Side-chain changes in a nanobody modelled against a bacterial cyclase

The target was a bacterial cyclase, or possibly one domain of it, with this sequence: MPFVVRIEHSVPSFEKWKQAFDGDPADRKGSGVRRYQILRPQDDPNYVMIDLEFDTAGDAERFLRALERIWSGAGKAFMHNARARVAARVEAKEL

Its site combined helical surfaces with a short loop, and faced a 113-residue nanobody that started as: QVQLQESGGGLVQPGGSLRLSCAASGTTFKDNSVGWYRQAPGKERELVASIFIGDLTFYAESVEGRFTISRDNVKNTLYLQMNSLKPEDTAMYYCRDFKTESWGQGTQVTVSS

Predicted complex (target, then binder):
């Protein structure tokens, strides 16, 4: 059953934040992230919403704890006010 | 072709120190996020430390304050200085280049009284 870490936070500069995200300090692929997407609200260019997909809740929870350590440390230079939750995917369909 | 070669493992008493090295060819560490993983017998491989965006670092909670990751961009070599070693640090240690998704062959660290 796929699991999702759903994240949102502000970014003073999307471009600088995206460079840090691409730096991948906790090794998304090696930590079990299978797919991810980054969304920006149409009405707020300084905000991001991110879904990270995992095969197991354990991998999702471990990766979220690693992200929380990044957010409280080096991440402060790039983003603020992070909120996140681990969710189980109940349904996904293409119509 | 990317090649990563770890060295510097060995047998050490608790409280001791070791310095691991990882020499790279076919990739340039200064441009990549890179790190150290470890795998103890019967356990999954876990991320120990990484360097990203030049000099920013990340450490697993279990090693923070005891281990220091660094790199030498002239030698294209990644290091892990391991101090205050504990029996729980016993594992095969692997170098990984996150951009190329490459692994080394590993170097064994054994901490025993």
């Amino acid at each position: 059953m796929p699991f999702v870490v759903r994240i949102e936070h502000s970014v003073p500069s999307f471009e600088k934040w995206k460079q840090a995200f691409d730096g991948d300090p906790a090794d998304r692929k090696g930590s079990g992230v299978r797919r991810y997407q980054i969304l920006r609200p149409q009405d707020d260019p300084n905000y991001v919403m991110i879904d990270l997909e995992f095969d197991t809740a354990g991998d999702a929870e471990r990766f979220l704890r690693a992200l929380e350590r990044i957010w409280s440390g080096a991440g402060k230079a790039f983003m603020h006010n992070a909120r996140a939750r681990v969710a189980a995917r109940v349904e996904a369909k293409e119509l | 072709q990317v090649q990563l070669q770890e060295s510097g493992g060995g047998l050490v008493q608790p409280g001791g120190s070791l310095r691991l090295s990882c020499a790279a060819s076919g990739t340039t560490f200064k441009d990549n996020s890179v790190g150290w993983y470890r795998q103890a017998p019967g356990k999954e491989r876990e991320l120990v430390a990484s360097i990203f965006i030049g000099d920013l670092t990340f450490y697993a909670e279990s090693v923070e304050g005891r281990f220091t990751i660094s790199r030498d961009n002239v030698k294209n070599t990644l290091y892990l200085q391991m101090n205050s070693l504990k029996p729980e640090d016993t594992a095969m240690y692997y170098c990984r280049d996150f951009k190329t998704e490459s692994w080394g062959q590993g170097t064994q660290v054994t901490v025993s009284s």

Both chains are numbered sequentially, without an antibody numbering scheme. The target's helices contributed Q19, A20, G23, A66, R69, I70, A74 and F78, and the loop ran from D24 to D27. All structures and outcomes described here were computed, and none was measured in an experiment.

Trial 1 made the CDR3 change E101F, and the nanobody was predicted to bind more weakly. The glutamate had lain against target K29 and formed a salt bridge with it. Phenylalanine could not pair with that charge, but the variant had no reliable pose to show whether this was the cause.

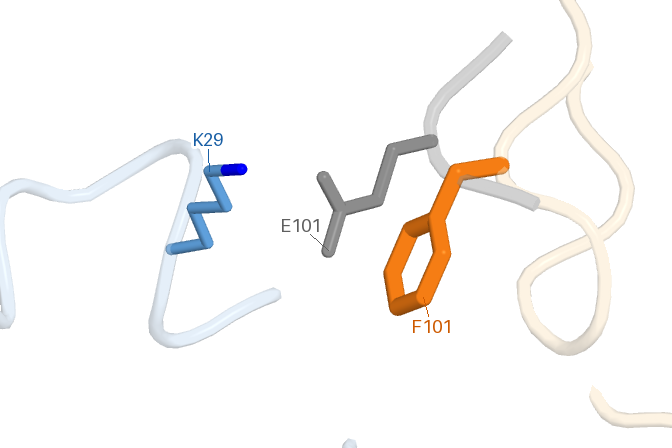
E101F beside target K29, with the old side chain in gray, the new one in orange and the target in blue. These views use one predicted model apiece and draw its polar contacts as dashes; a bond that most other predictions lack is treated as absent in the text.

In trial 2, Y59W/F98G gave a predicted loss. Binder Y59 in CDR2 had hydrogen-bonded through its backbone to target R69, while F98 in CDR3 had rested on target D27. Glycine removed that ring and may have loosened the loop, although neither change was isolated and the complex was uncertain.

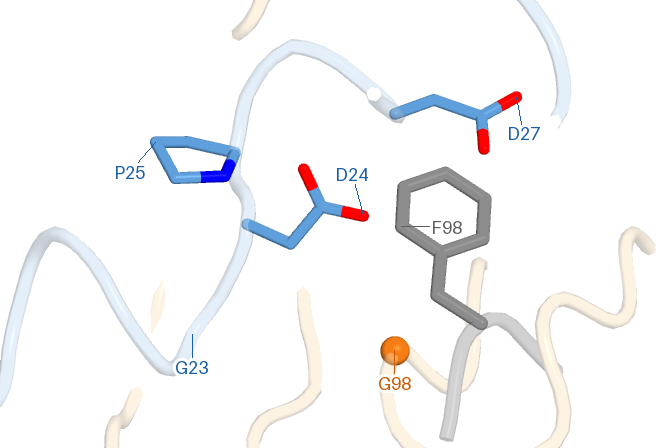
F98G with target G23, D24, P25 and D27.

With F52N/Y59E in trial 3, the modelled interface deteriorated greatly. F52 in CDR2 had covered target P25, a typical pairing of an aromatic ring with proline. A small, polar asparagine probably suited that surface poorly, but no dependable pose emerged and Y59E may have contributed.

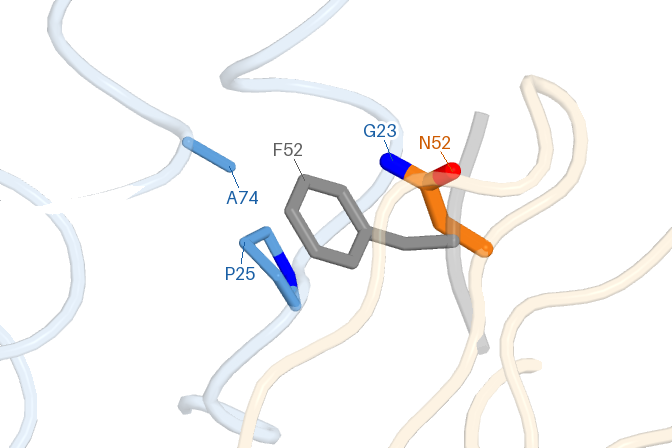
F52N with target G23, P25 and A74.

Trial 4, S33R, produced a large predicted loss. The CDR1 serine had formed a hydrogen bond to the backbone of target G23. The variant could not be placed with confidence, perhaps because arginine was too long for so close an approach to the main chain.

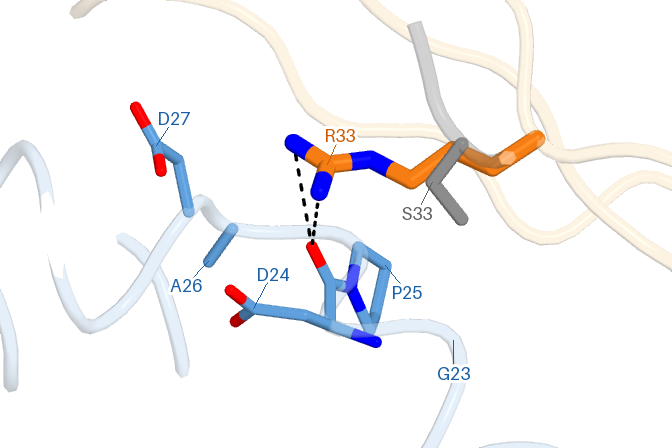
S33R with the target stretch from G23 to D27.

The F58L/E101D variant of trial 5 was predicted to bind far more weakly. F58 in CDR2 had sat against target A66 and I70, and binder E101 had paired with target K29. The replacements kept hydrophobicity and charge, respectively, but both were shorter. Lost reach at either position was plausible, though the geometry remained unresolved.

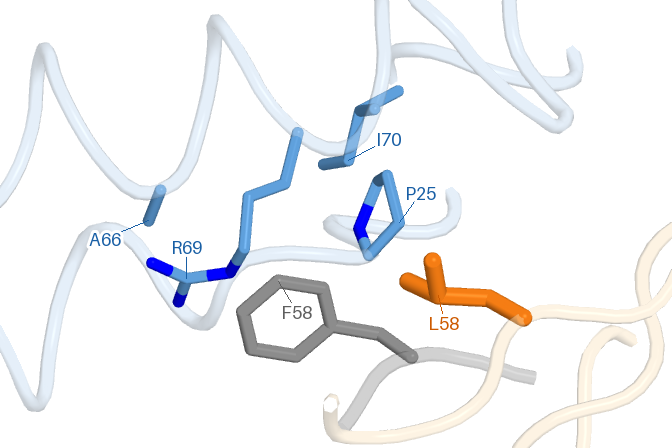
F58L with target P25, A66, R69 and I70.

Trial 6 introduced F58A alone and gave a large predicted loss. No trustworthy pose was found, but a methyl group could hardly replace the ring against target A66 and I70. This suggested that the patch needed a large hydrophobic partner.

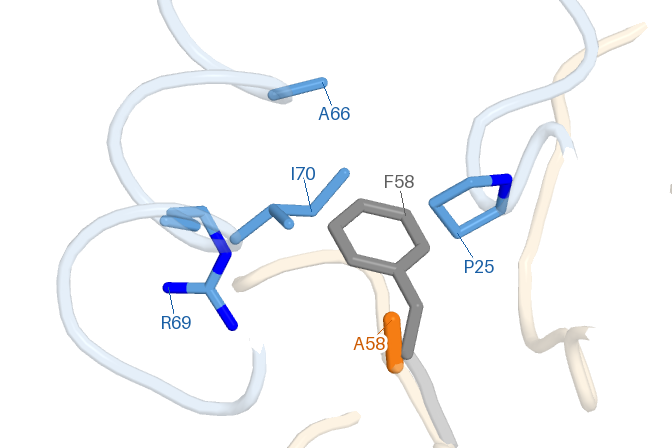
F58A laid onto the earlier design's pose, with target P25, A66, R69 and I70.

In trial 7, S33H/Y59D made the modelled interface deteriorate. The original residues had hydrogen-bonded to target G23 and R69, respectively, and the new contacts could not be established. Crowding by histidine would agree with the S33R result, although the paired changes left this open.

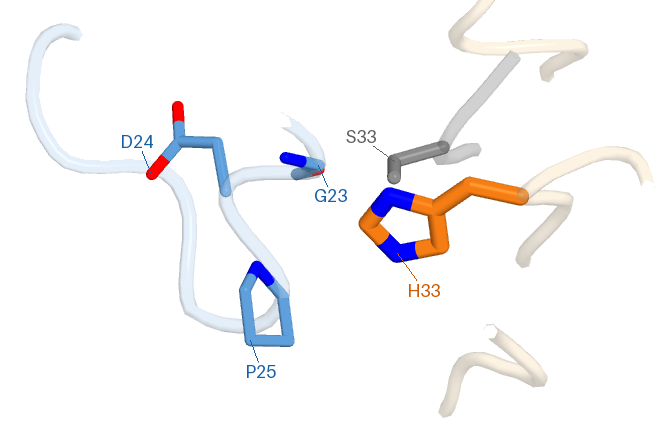
S33H with target G23, D24 and P25.

Trial 8, I53V, left predicted binding essentially unchanged. The CDR2 isoleucine had touched target A20, whereas valine also met Q19 and F78, and binder F58 gained contact with target P25. These added contacts brought no clear benefit, so the starting sequence remained the best design so far.

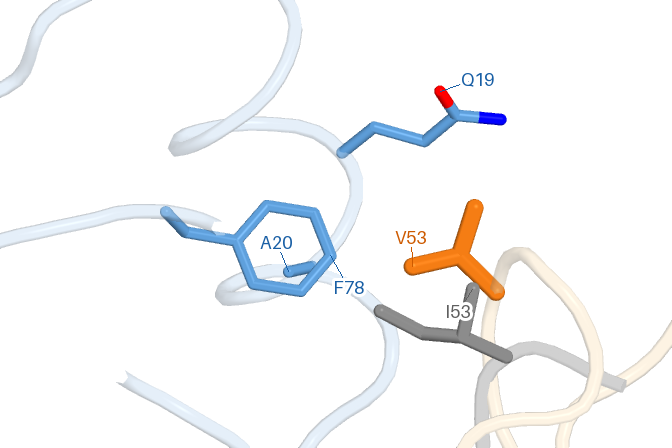
I53V with target Q19, A20 and F78.

Trial 9 combined I53L/E101H and yielded a predicted gain. Leucine lay against target Q19, A20 and F78, while histidine stayed against target K29 without the salt bridge, which was evidently dispensable here. Valine had reached the same residues as leucine to no advantage, so the contacts did not reveal which change helped. Both were carried forward.

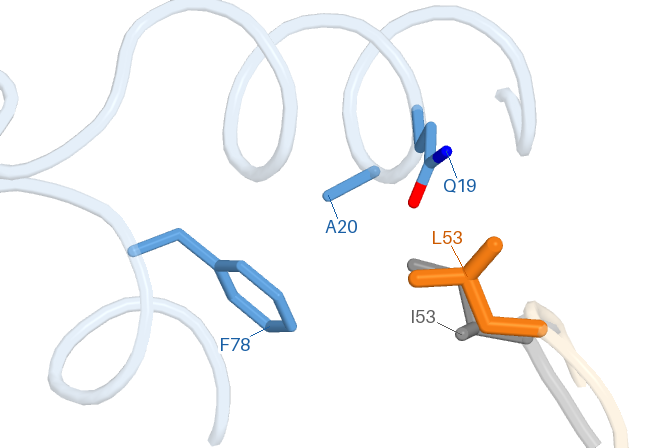
I53L with target Q19, A20 and F78.

Adding F98W in trial 10 caused a large predicted loss against this new design. Phenylalanine had rested on target D27, and the bulkier indole may not have fitted beside that loop. The modelled complex was too uncertain to confirm this.

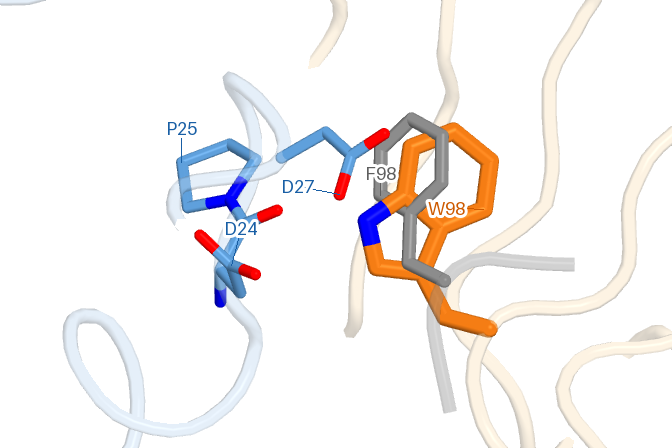
F98W with target D24, P25 and D27.

After S33I in trial 11, the nanobody was predicted to bind far more weakly. Isoleucine lacked the hydroxyl that had bonded to the backbone of target G23, and no settled pose resulted. Together with the arginine and histidine variants, this pointed to a need for a small polar residue.

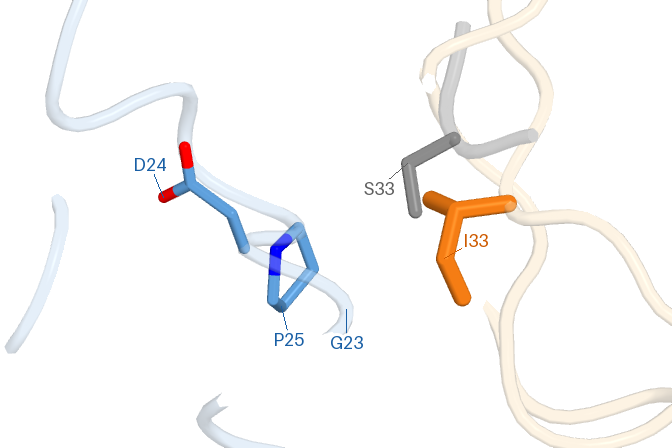
S33I with target G23, D24 and P25.

Trial 12 made F52W, and the modelled interface improved. Phenylalanine had contacted only target P25, whereas tryptophan also reached A20, G23, I70 and A74. The broader ring probably filled more of the largely nonpolar surface between loop and helices while preserving the proline contact. The change was kept.

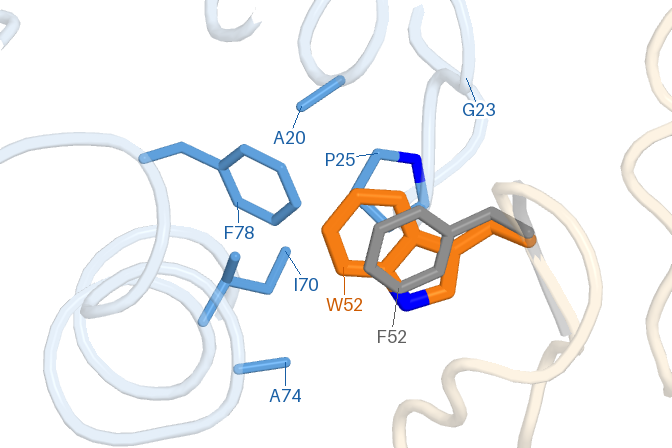
F52W with target A20, G23, P25, I70, A74 and F78.

Y59N, in trial 13, made no appreciable difference to predicted binding. The hydrogen bond to target R69 persisted, presumably because it came from the binder's backbone and did not need the tyrosine ring. The best design so far retained Y59.

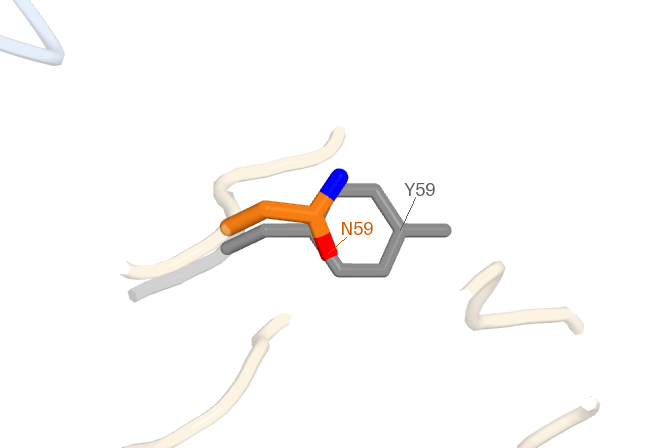
Y59N, with no target residue near enough to be drawn.

With S50T in trial 14, the nanobody was predicted to bind more tightly. Threonine kept this CDR2 position's hydrogen bond to the backbone of target P25 and added packing against the proline, plausibly through its extra methyl group. Binder W52 exchanged its packing on target A20 for a hydrogen bond to that residue's backbone, and binder F58 gained contact with target P25 and A26. Framework E44 lost both an unfavorable approach to target D59 and a salt bridge to target R62. The benefit may therefore have been spread over several adjustments, and T50 was carried forward.

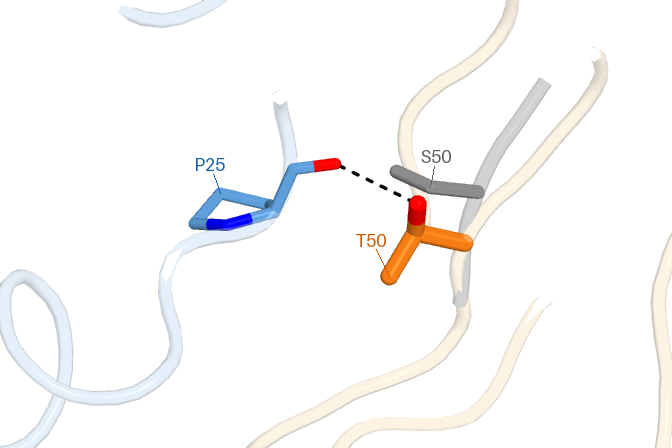
S50T with target P25.

Trial 15, L53F, resulted in a predicted loss. Phenylalanine met target Q19, A20 and F78 just as leucine had, while binder S33 gained packing on target G23 and binder F58 lost contact with target R69. The rigid ring may have shifted its neighbors, since its own contacts did not explain the outcome.

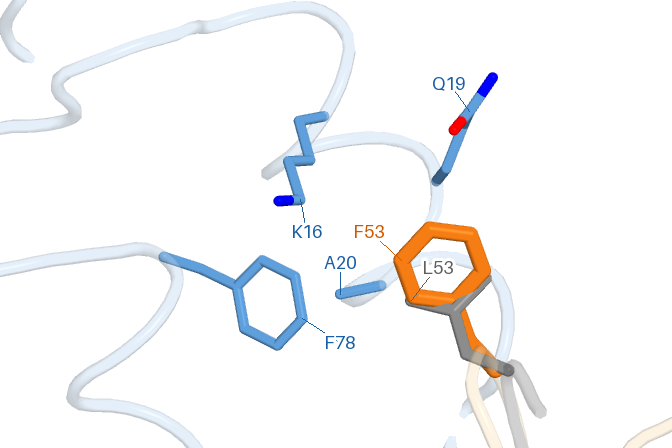
L53F with target K16, Q19, A20 and F78.

In trial 16, Y59D left the modelled interface about as good as before. Aspartate preserved the backbone hydrogen bond to target R69 and added a salt bridge to it. The cost of drawing both charges out of water may have offset their attraction, and the change was not kept.

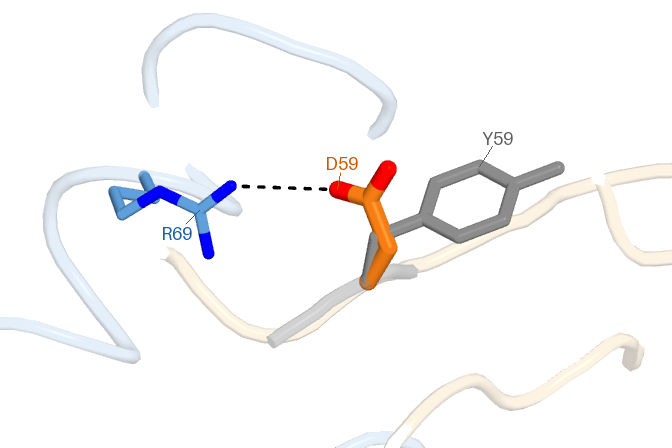
Y59D with target R69.

The best design overall came from trial 14 and carried S50T/F52W/I53L/E101H. It had a confidently modelled interface and was predicted to bind far more tightly than the start. Its sequence was: QVQLQESGGGLVQPGGSLRLSCAASGTTFKDNSVGWYRQAPGKERELVATIWLGDLTFYAESVEGRFTISRDNVKNTLYLQMNSLKPEDTAMYYCRDFKTHSWGQGTQVTVSS

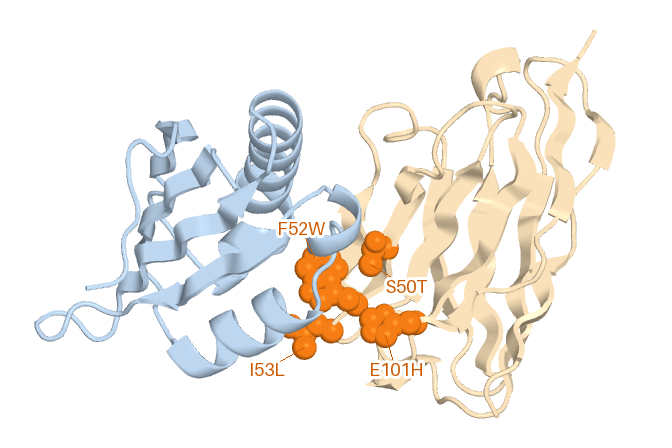
The final complex, with the target in pale blue, the binder in pale orange and the side chains that differ from the start as orange spheres.

The predictions favored a binder whose CDR2 covered target P25 and the neighboring helices with well-sized, largely nonpolar side chains. This meant threonine at 50 for both hydrogen bonding and packing, tryptophan at 52 against target G23 and P25, a moderate aliphatic residue such as leucine at 53, and phenylalanine at 58 against target A66 and I70. In CDR1, a small serine at 33 suited the target backbone. Binder Y37 and R96 made polar contacts with target D27, L47 met target A26, and L56 met target A74 and F78, although none of these four was varied.

Binder position 59 acted through its backbone and accepted asparagine or aspartate as single changes, and position 101 did not require an acid. The predictions argued against bulky residues at 33, shrinking F58, phenylalanine at 53 or 101, and tryptophan at 98, even though neither 98 nor 101 was among the contacts in the final model.